Reshaping a Minibinder Against an Actinomycete Hydrolase

The target is an alpha/beta hydrolase from Actinomycetes, or possibly one domain of it: MTTYVLVHGAWHGGWAWERVAAKLRAQGHEVHTPDLAGLGDRADGLSPEIGLRRHATELASLLESLDDVVLVGHSYGGFVVREAADRQPGKVRRIVLVDGWVGRDGESMDSRAPAGFRAWIDKLTTDGIIAVARAANVGVTEPEDVRWVESRMTPQPRLTFAEPTELTGAVEEIPCQAVLCVPNTKIPFGAWAAEFGWPAVEIASGHDVLVTEPDRLVEVLTAG

The starting design is a minibinder of 64 residues: MTKEELIEELEALLKEFKNYVDEFEEEEANGEVDEEDKEIFETFVGYKIAEIISTILQIIEVSK

Modelled complex:
Amino acid sequence: MTTYVLVHGAWHGGWAWERVAAKLRAQGHEVHTPDLAGLGDRADGLSPEIGLRRHATELASLLESLDDVVLVGHSYGGFVVREAADRQPGKVRRIVLVDGWVGRDGESMDSRAPAGFRAWIDKLTTDGIIAVARAANVGVTEPEDVRWVESRMTPQPRLTFAEPTELTGAVEEIPCQAVLCVPNTKIPFGAWAAEFGWPAVEIASGHDVLVTEPDRLVEVLTAG
Amino acid sequence: MTKEELIEELEALLKEFKNYVDEFEEEEANGEVDEEDKEIFETFVGYKIAEIISTILQIIEVSK
Repeated sequence: MTTYVLVHGAWHGGWAWERVAAKLRAQGHEVHTPDLAGLGDRADGLSPEIGLRRHATELASLLESLDDVVLVGHSYGGFVVREAADRQPGKVRRIVLVDGWVGRDGESMDSRAPAGFRAWIDKLTTDGIIAVARAANVGVTEPEDVRWVESRMTPQPRLTFAEPTELTGAVEEIPCQAVLCVPNTKIPFGAWAAEFGWPAVEIASGHDVLVTEPDRLVEVLTAG
Repeated sequence: MTKEELIEELEALLKEFKNYVDEFEEEEANGEVDEEDKEIFETFVGYKIAEIISTILQIIEVSK
């Protein structure tokens, strides 16, 4: 029995992990799929004042009640899990970043983003809120999955992408693995994994592998 | 969303896409585009095309 904490990315919620969580629980694992502030089941609380710090602080508080956690971050969730783990390093067995954004102390999604991605996000942003992306923007194109994802996706606080991460460096002592959804020509997740020296596993899938290839993702999560 | 709402969204996306491409082509014709500008354009267009694809797929689905 292993304890998994599965942290969603931008525009998503704990719902995004539903298929993966069901499979892990069927194998006898304890699984947590928190909703980040302003997202998922907490979307009614959406506010432009919600940033990375609040997401990381709340996740660190969740980790306080757990032990020996496999902490998994999808996409934007990579920043959240690393900052939370940096505050609770004794609680985390290992980190898995699934097409996960990553930065060093003082960096943000904005500072790591390719200019074209940044331009797209800026175009989507009004009054501190990033409008909801479409399913194909996150690699979901099967019609049933498109309906399922788009009926649940919600807008993202812009500050979550702009606020720099605060890291003491404790997180660097925690083993980390990258899962890379391939092919990918937009965001250099692979180059970032290499930069940080992390072992990587590739899955043939769009960005939302937790929706499109849940069986394969579970195999990777449980192998380590 | 209804079929009608999806069609309206698609029309808006297509208009926005055309305007963005037209603006880039005008800048390129005026010699105002460097390699960084091209990279930004290609990436941004990729994200906009994905938005259009999602809308078309939904229209197809609700039309069955």

The site runs from a target helix carrying A115, G116, F117, A119, W120 and K123, across R134, A136 and N137, to a stretch containing T141, P143, V146 and R147. The binder lays helix 2 along this surface, with F44 and Y47 against target W120, E51 and S54 near target R134, and L57, Q58 and E61 at the far end. From helix 1, E9 and E16 form salt bridges with target R134 and K123, respectively.

All structures here are computed, and every verdict on binding comes from a predicted score for the interface, not a measurement. Each round alters the baseline, the best design so far, and all changes are to binder residues.

Round 1 combines L13Y and E16R in helix 1, and the result is a large predicted loss. L13 originally just grazes target R134, while E16 pairs with target K123. The variant cannot be placed reliably on the target. Arginine may repel the lysine, but its effect cannot be separated from that of the bulkier tyrosine.

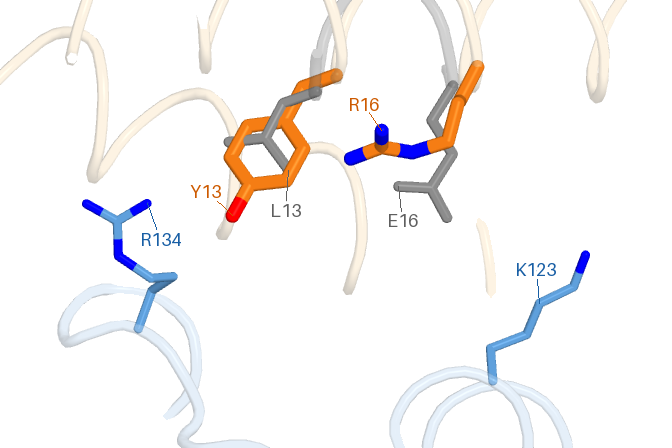
L13Y and E16R are shown with target K123 and R134, with old side chains gray, new ones orange and target residues blue. Each close-up shows one of several predicted models, with close polar atoms joined by dashes; some don't hold up in repeat predictions, and the text doesn't count them.

Round 2 makes A50L and E51Y in helix 2, a pair that underperforms in silico. In the baseline, A50 fits against target A136 and N137, and E51 hydrogen bonds to target W120 while touching R134. No dependable binding mode emerges, perhaps because the larger side chains crowd the middle of the interface.

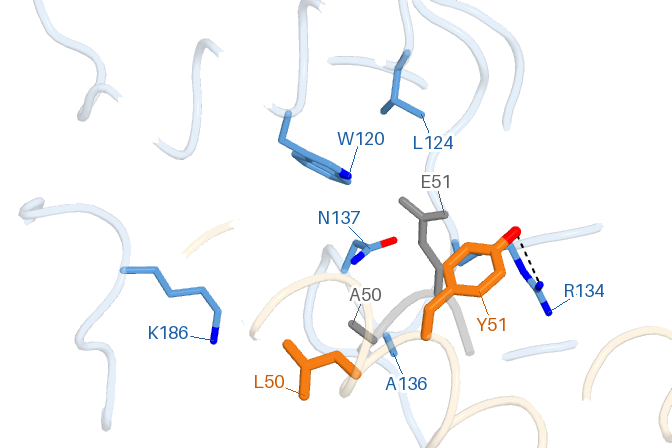
A50L and E51Y appear among target W120, R134, A136 and N137.

In round 3, E16R with F44N is predicted to impair binding. The pair removes both the acid facing target K123 and the ring resting on target A119, W120 and K123. Either loss could matter, and the variant's position is too uncertain to tell.

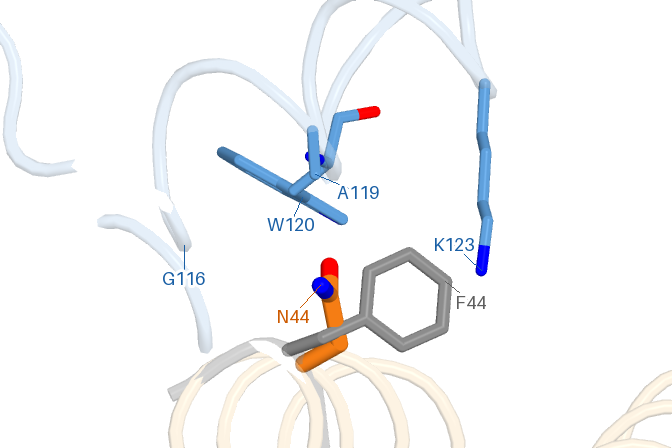
F44N is shown beside target G116, A119, W120 and K123.

Round 4 tries G46A and I53V in helix 2, leaving the score essentially level. Before and after, these positions only brush target K186 and A136, respectively, which may explain their tolerance of modest changes. Neither change is kept.

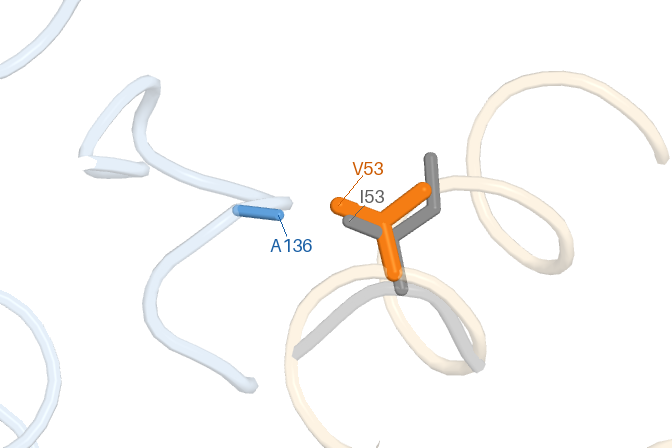
I53V is shown next to target A136.

Round 5 pairs F44Y with A50V, and predicted binding is about unchanged. Y44 still meets target W120 and K123 but leaves A119, while V50 retains target A136 but leaves N137. Binder E51 loses its hydrogen bond to W120 and gains contact with N137. The starting design remains the baseline.

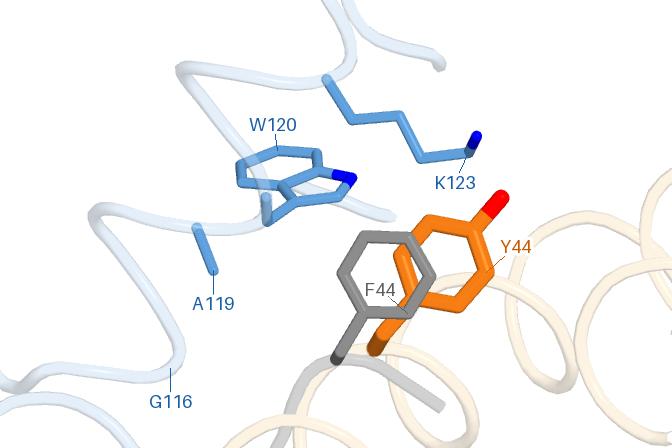
F44Y appears with target A119, W120 and K123.

Round 6 makes Q58L, late in helix 2, and yields a large predicted gain. The glutamine lies against target V146; the leucine reaches both V146 and R147, and neighboring binder L57 now meets V146 too. A nonpolar side chain probably suits the valine and the hydrocarbon stem of the arginine better than an amide does. Q58L enters the baseline.

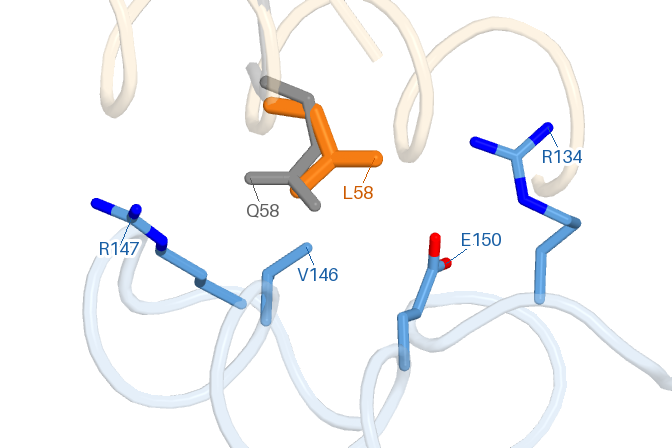
Q58L is shown with target R134, V146, R147 and E150.

With Y47V and E61H, round 7 scores on a par with the baseline. V47 keeps contact with target W120 but gives up F117, K186 and a backbone hydrogen bond to N137. H61 trades the salt bridge with target R147 for a hydrogen bond to E144. The contacts do not explain why these losses cost so little, and the pair is not retained.

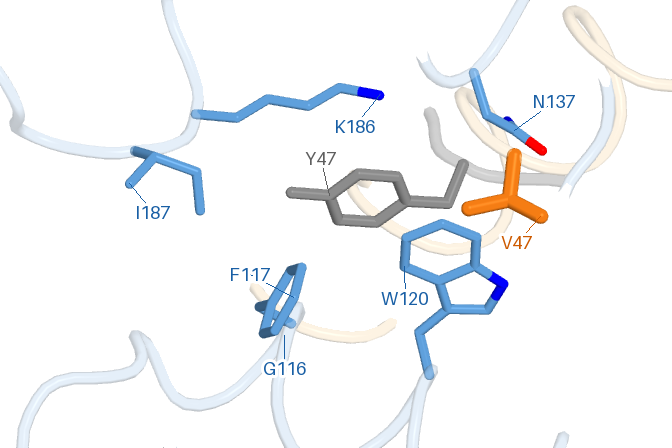
Y47V appears among target F117, W120, N137 and K186.

Round 8 introduces S54I, which is far inferior by the score. The serine touches target R134 and hydrogen bonds to the backbone of A135 and A136. Isoleucine instead contacts target A136, T141 and V146, and binder Y47 loses its backbone bond to N137. Added nonpolar contact apparently cannot replace a small hydroxyl group that satisfies the target's backbone.

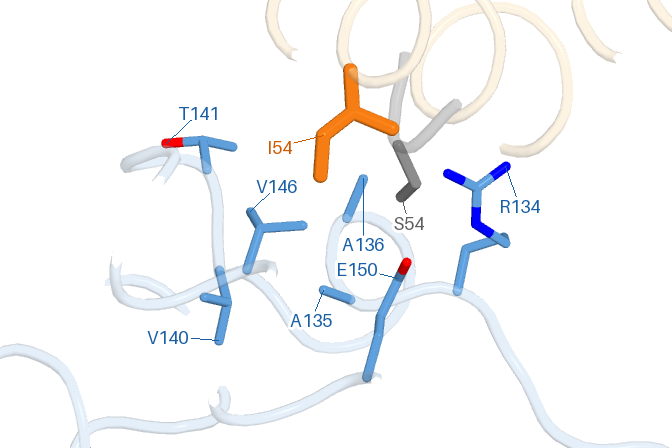
S54I is shown near target R134, A135, A136, T141 and V146.

Y47S and A50P, in round 9, bring a large predicted loss. S47 hydrogen bonds to target W120 but no longer reaches F117 or K186, while P50 keeps the alanine's neighbors. Proline tends to distort helices, so both backbone strain and the missing ring are plausible causes.

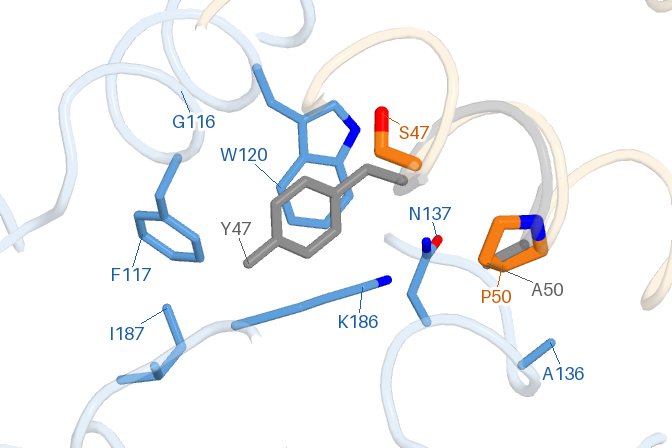
Y47S and A50P appear with target F117, W120, A136, N137 and K186.

Round 10 combines Y47K with K64P and underperforms severely in silico. Position 64, at the binder's tip, scarcely meets target P143 in the baseline, whereas Y47 sits among target F117, W120 and K186. The variant has no trustworthy placement. A positive charge near K186 is the likelier culprit, though this round does not isolate it.

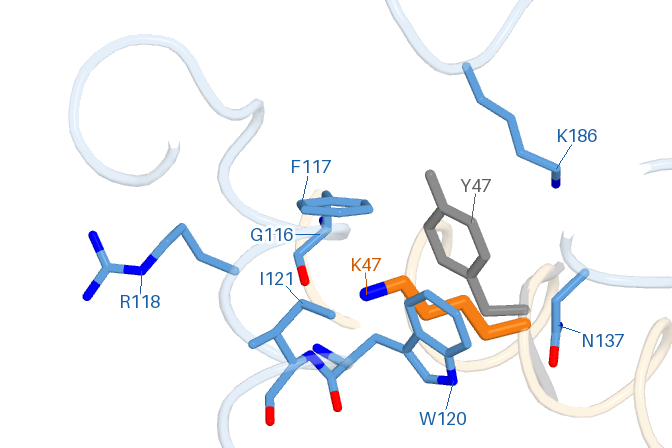
Y47K is overlaid on the earlier design's pose beside target F117, W120, N137 and K186.

In round 11, T55Y in helix 2 is predicted to impair binding. Like threonine, the tyrosine hydrogen bonds to target R134, and it also leans against that residue. These contacts offer no clear reason for the loss.

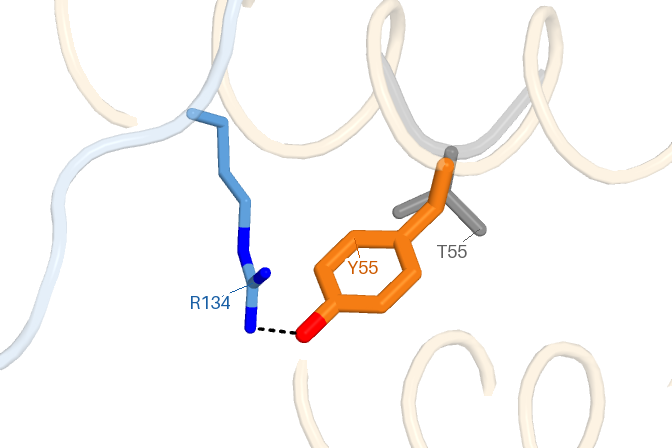
T55Y is shown with target R134.

Round 12 joins S54L to E61G, producing a design far inferior by the score. Leucine touches target A135, A136 and V146 without the serine's hydrogen bonds, and glycine abandons target P143, E144 and the R147 salt bridge. Both may contribute, and the result agrees with round 8 in suggesting that position 54 dislikes nonpolar bulk.

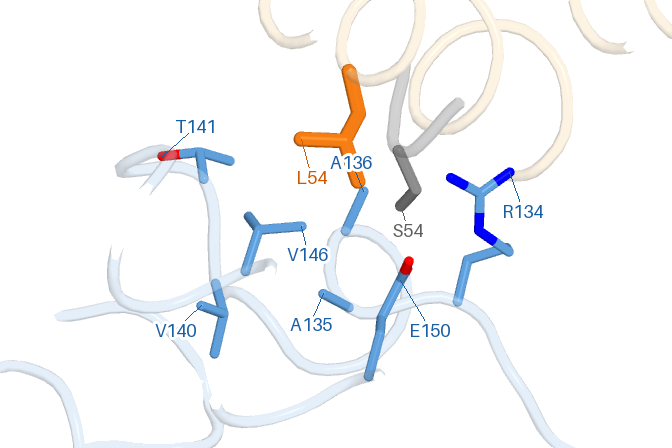
S54L appears near target R134, A135, A136 and V146.

Round 13 tests Y47F and L57F, which together give a predicted loss. Both phenylalanines keep their predecessors' partners, but binder L58 loses contact with target V146. The ring at 57 may displace its neighbor, or the hydroxyl at 47 may matter in a way the contacts miss.

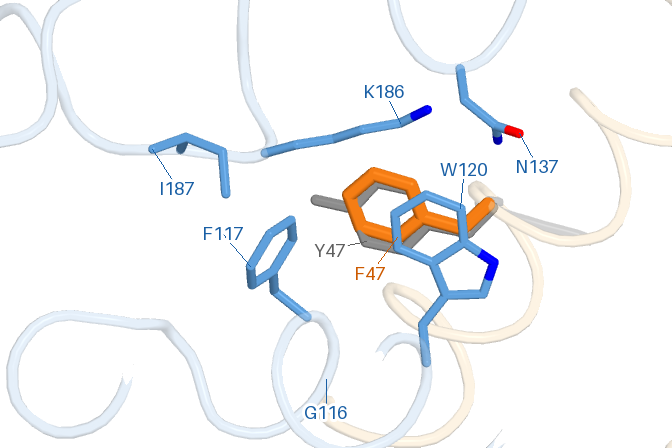
Y47F is shown among target F117, W120, N137 and K186.

Round 14 makes E16F alone, and it underperforms by a wide margin in silico. In this baseline E16 only skims target K123, whereas phenylalanine rests against it. Even a loosely placed acid may help by attracting the lysine, an inference consistent with both rounds containing E16R.

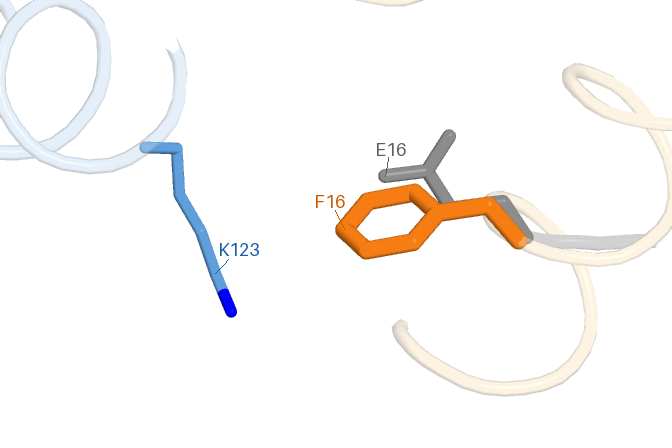
E16F is shown beside target K123.

In round 15, L57K with E61D is predicted to improve binding. K57 gives up the leucine's contact with target V146 and only grazes T141 and P143. D61 keeps target P143 and the R147 salt bridge but no longer touches E144. The shorter acid and the added positive charge may better suit a stretch bearing target E142 and E144, although neither can be credited alone. Both are carried forward.

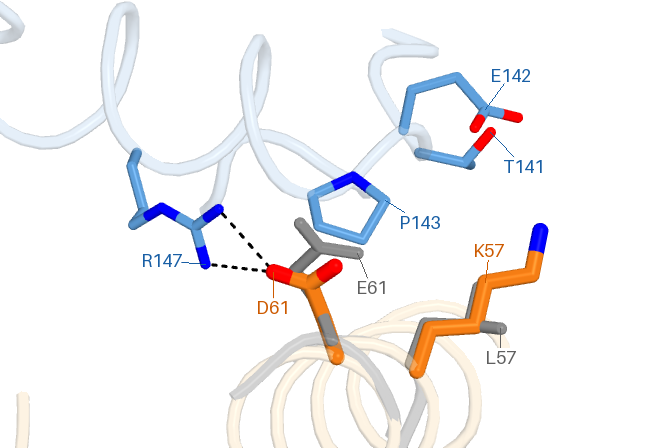
L57K and E61D appear with target T141, E142, P143 and R147, with the old binder overlaid on the new pose.

Round 16 pairs F44M with L58R and is inferior by the score. M44 maintains contact with target W120 and K123. R58 stays against target P143 and V146 and gains a salt bridge to E150, but comes close to the positive R134, while binder K48 nears target K123. Repulsion may outweigh the new bridge, though the methionine could share the blame.

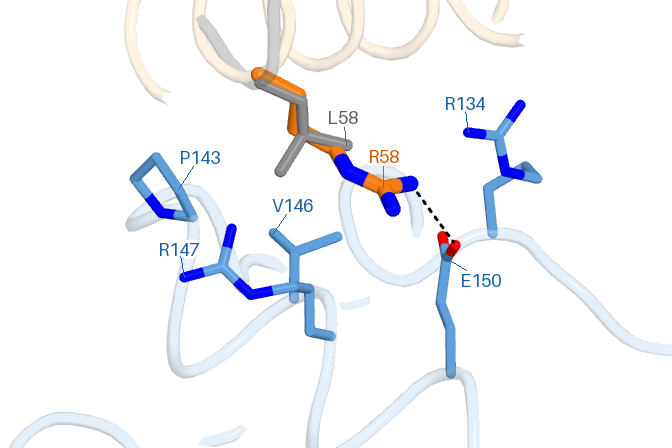
L58R is shown among target R134, P143, V146, R147 and E150.

Round 17 introduces Y47R, with a large predicted loss. The baseline tyrosine lies against target W120, N137 and K186, and the arginine variant finds no reliable position. Since this change stands alone, it strengthens the inference that a positive charge is unwelcome here.

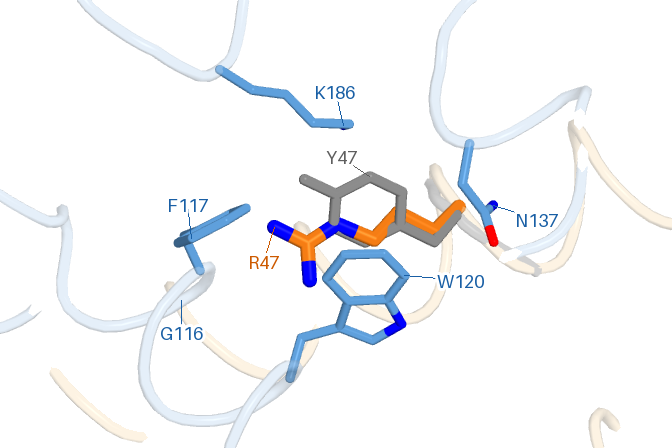
Y47R is overlaid on the earlier design's pose near target F117, W120, N137 and K186.

Round 18 combines E9D and F44L, and the pair outperforms the baseline in silico. D9 preserves the salt bridge to target R134, and L44 still meets target W120 and K123. Binder L13 now settles against R134, and I40 against target A115. The smaller side chains may allow a closer fit, but their separate shares are unknown. Both are kept.

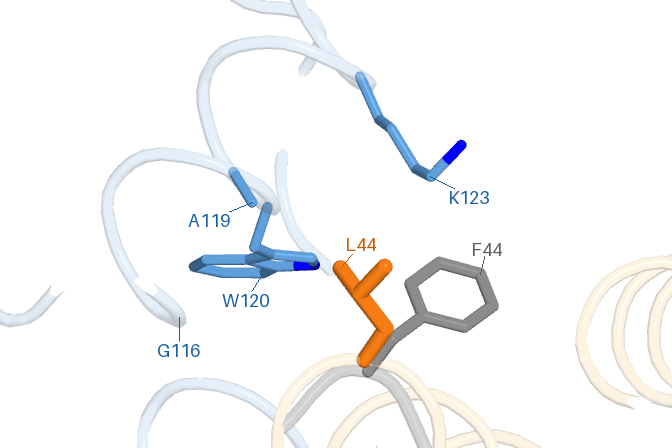
F44L appears beside target G116, A119, W120 and K123.

The best design carries E9D, F44L, L57K, Q58L and E61D, has a confidently predicted interface, and is far superior to the start by the score: MTKEELIEDLEALLKEFKNYVDEFEEEEANGEVDEEDKEIFETLVGYKIAEIISTIKLIIDVSK

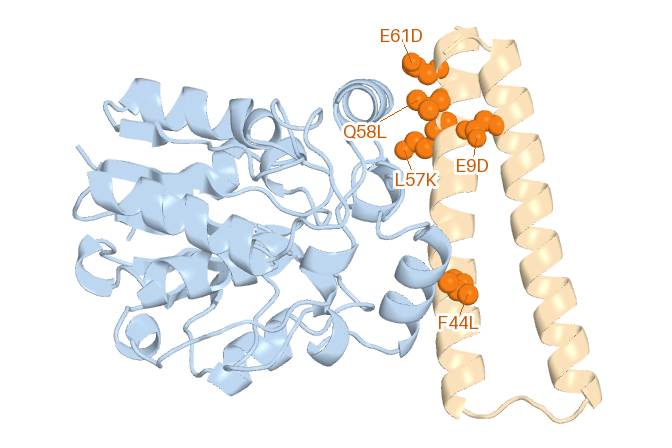
The final complex is shown with the target pale blue, the binder pale orange and the side chains that differ from the start as orange spheres.

For this target, the predictions favor a helix with uncharged anchors, flanked by acids that meet the target's arginines. The clearest preference is for leucine at binder position 58, against target P143 and V146. Leucine or an aromatic ring at 44 and tyrosine at 47 cover target W120, while I40 and T43 extend along the same target helix and E51 hydrogen bonds to target N137. Acids at 9 and 61 pair with target R134 and R147, and aspartate is long enough for both.

The predictions also favor keeping glutamate at 16, serine at 54 and threonine at 55, although none is among the main contacts in the final model. They disfavor a positive charge at 47, nonpolar bulk at 54 and aromatic rings at 16 or 55. Arginine at 58 and proline within helix 2 are also suspect, on the weaker evidence of paired changes. Matching the target's local charge and polarity appears to serve predicted binding better than simply adding contact.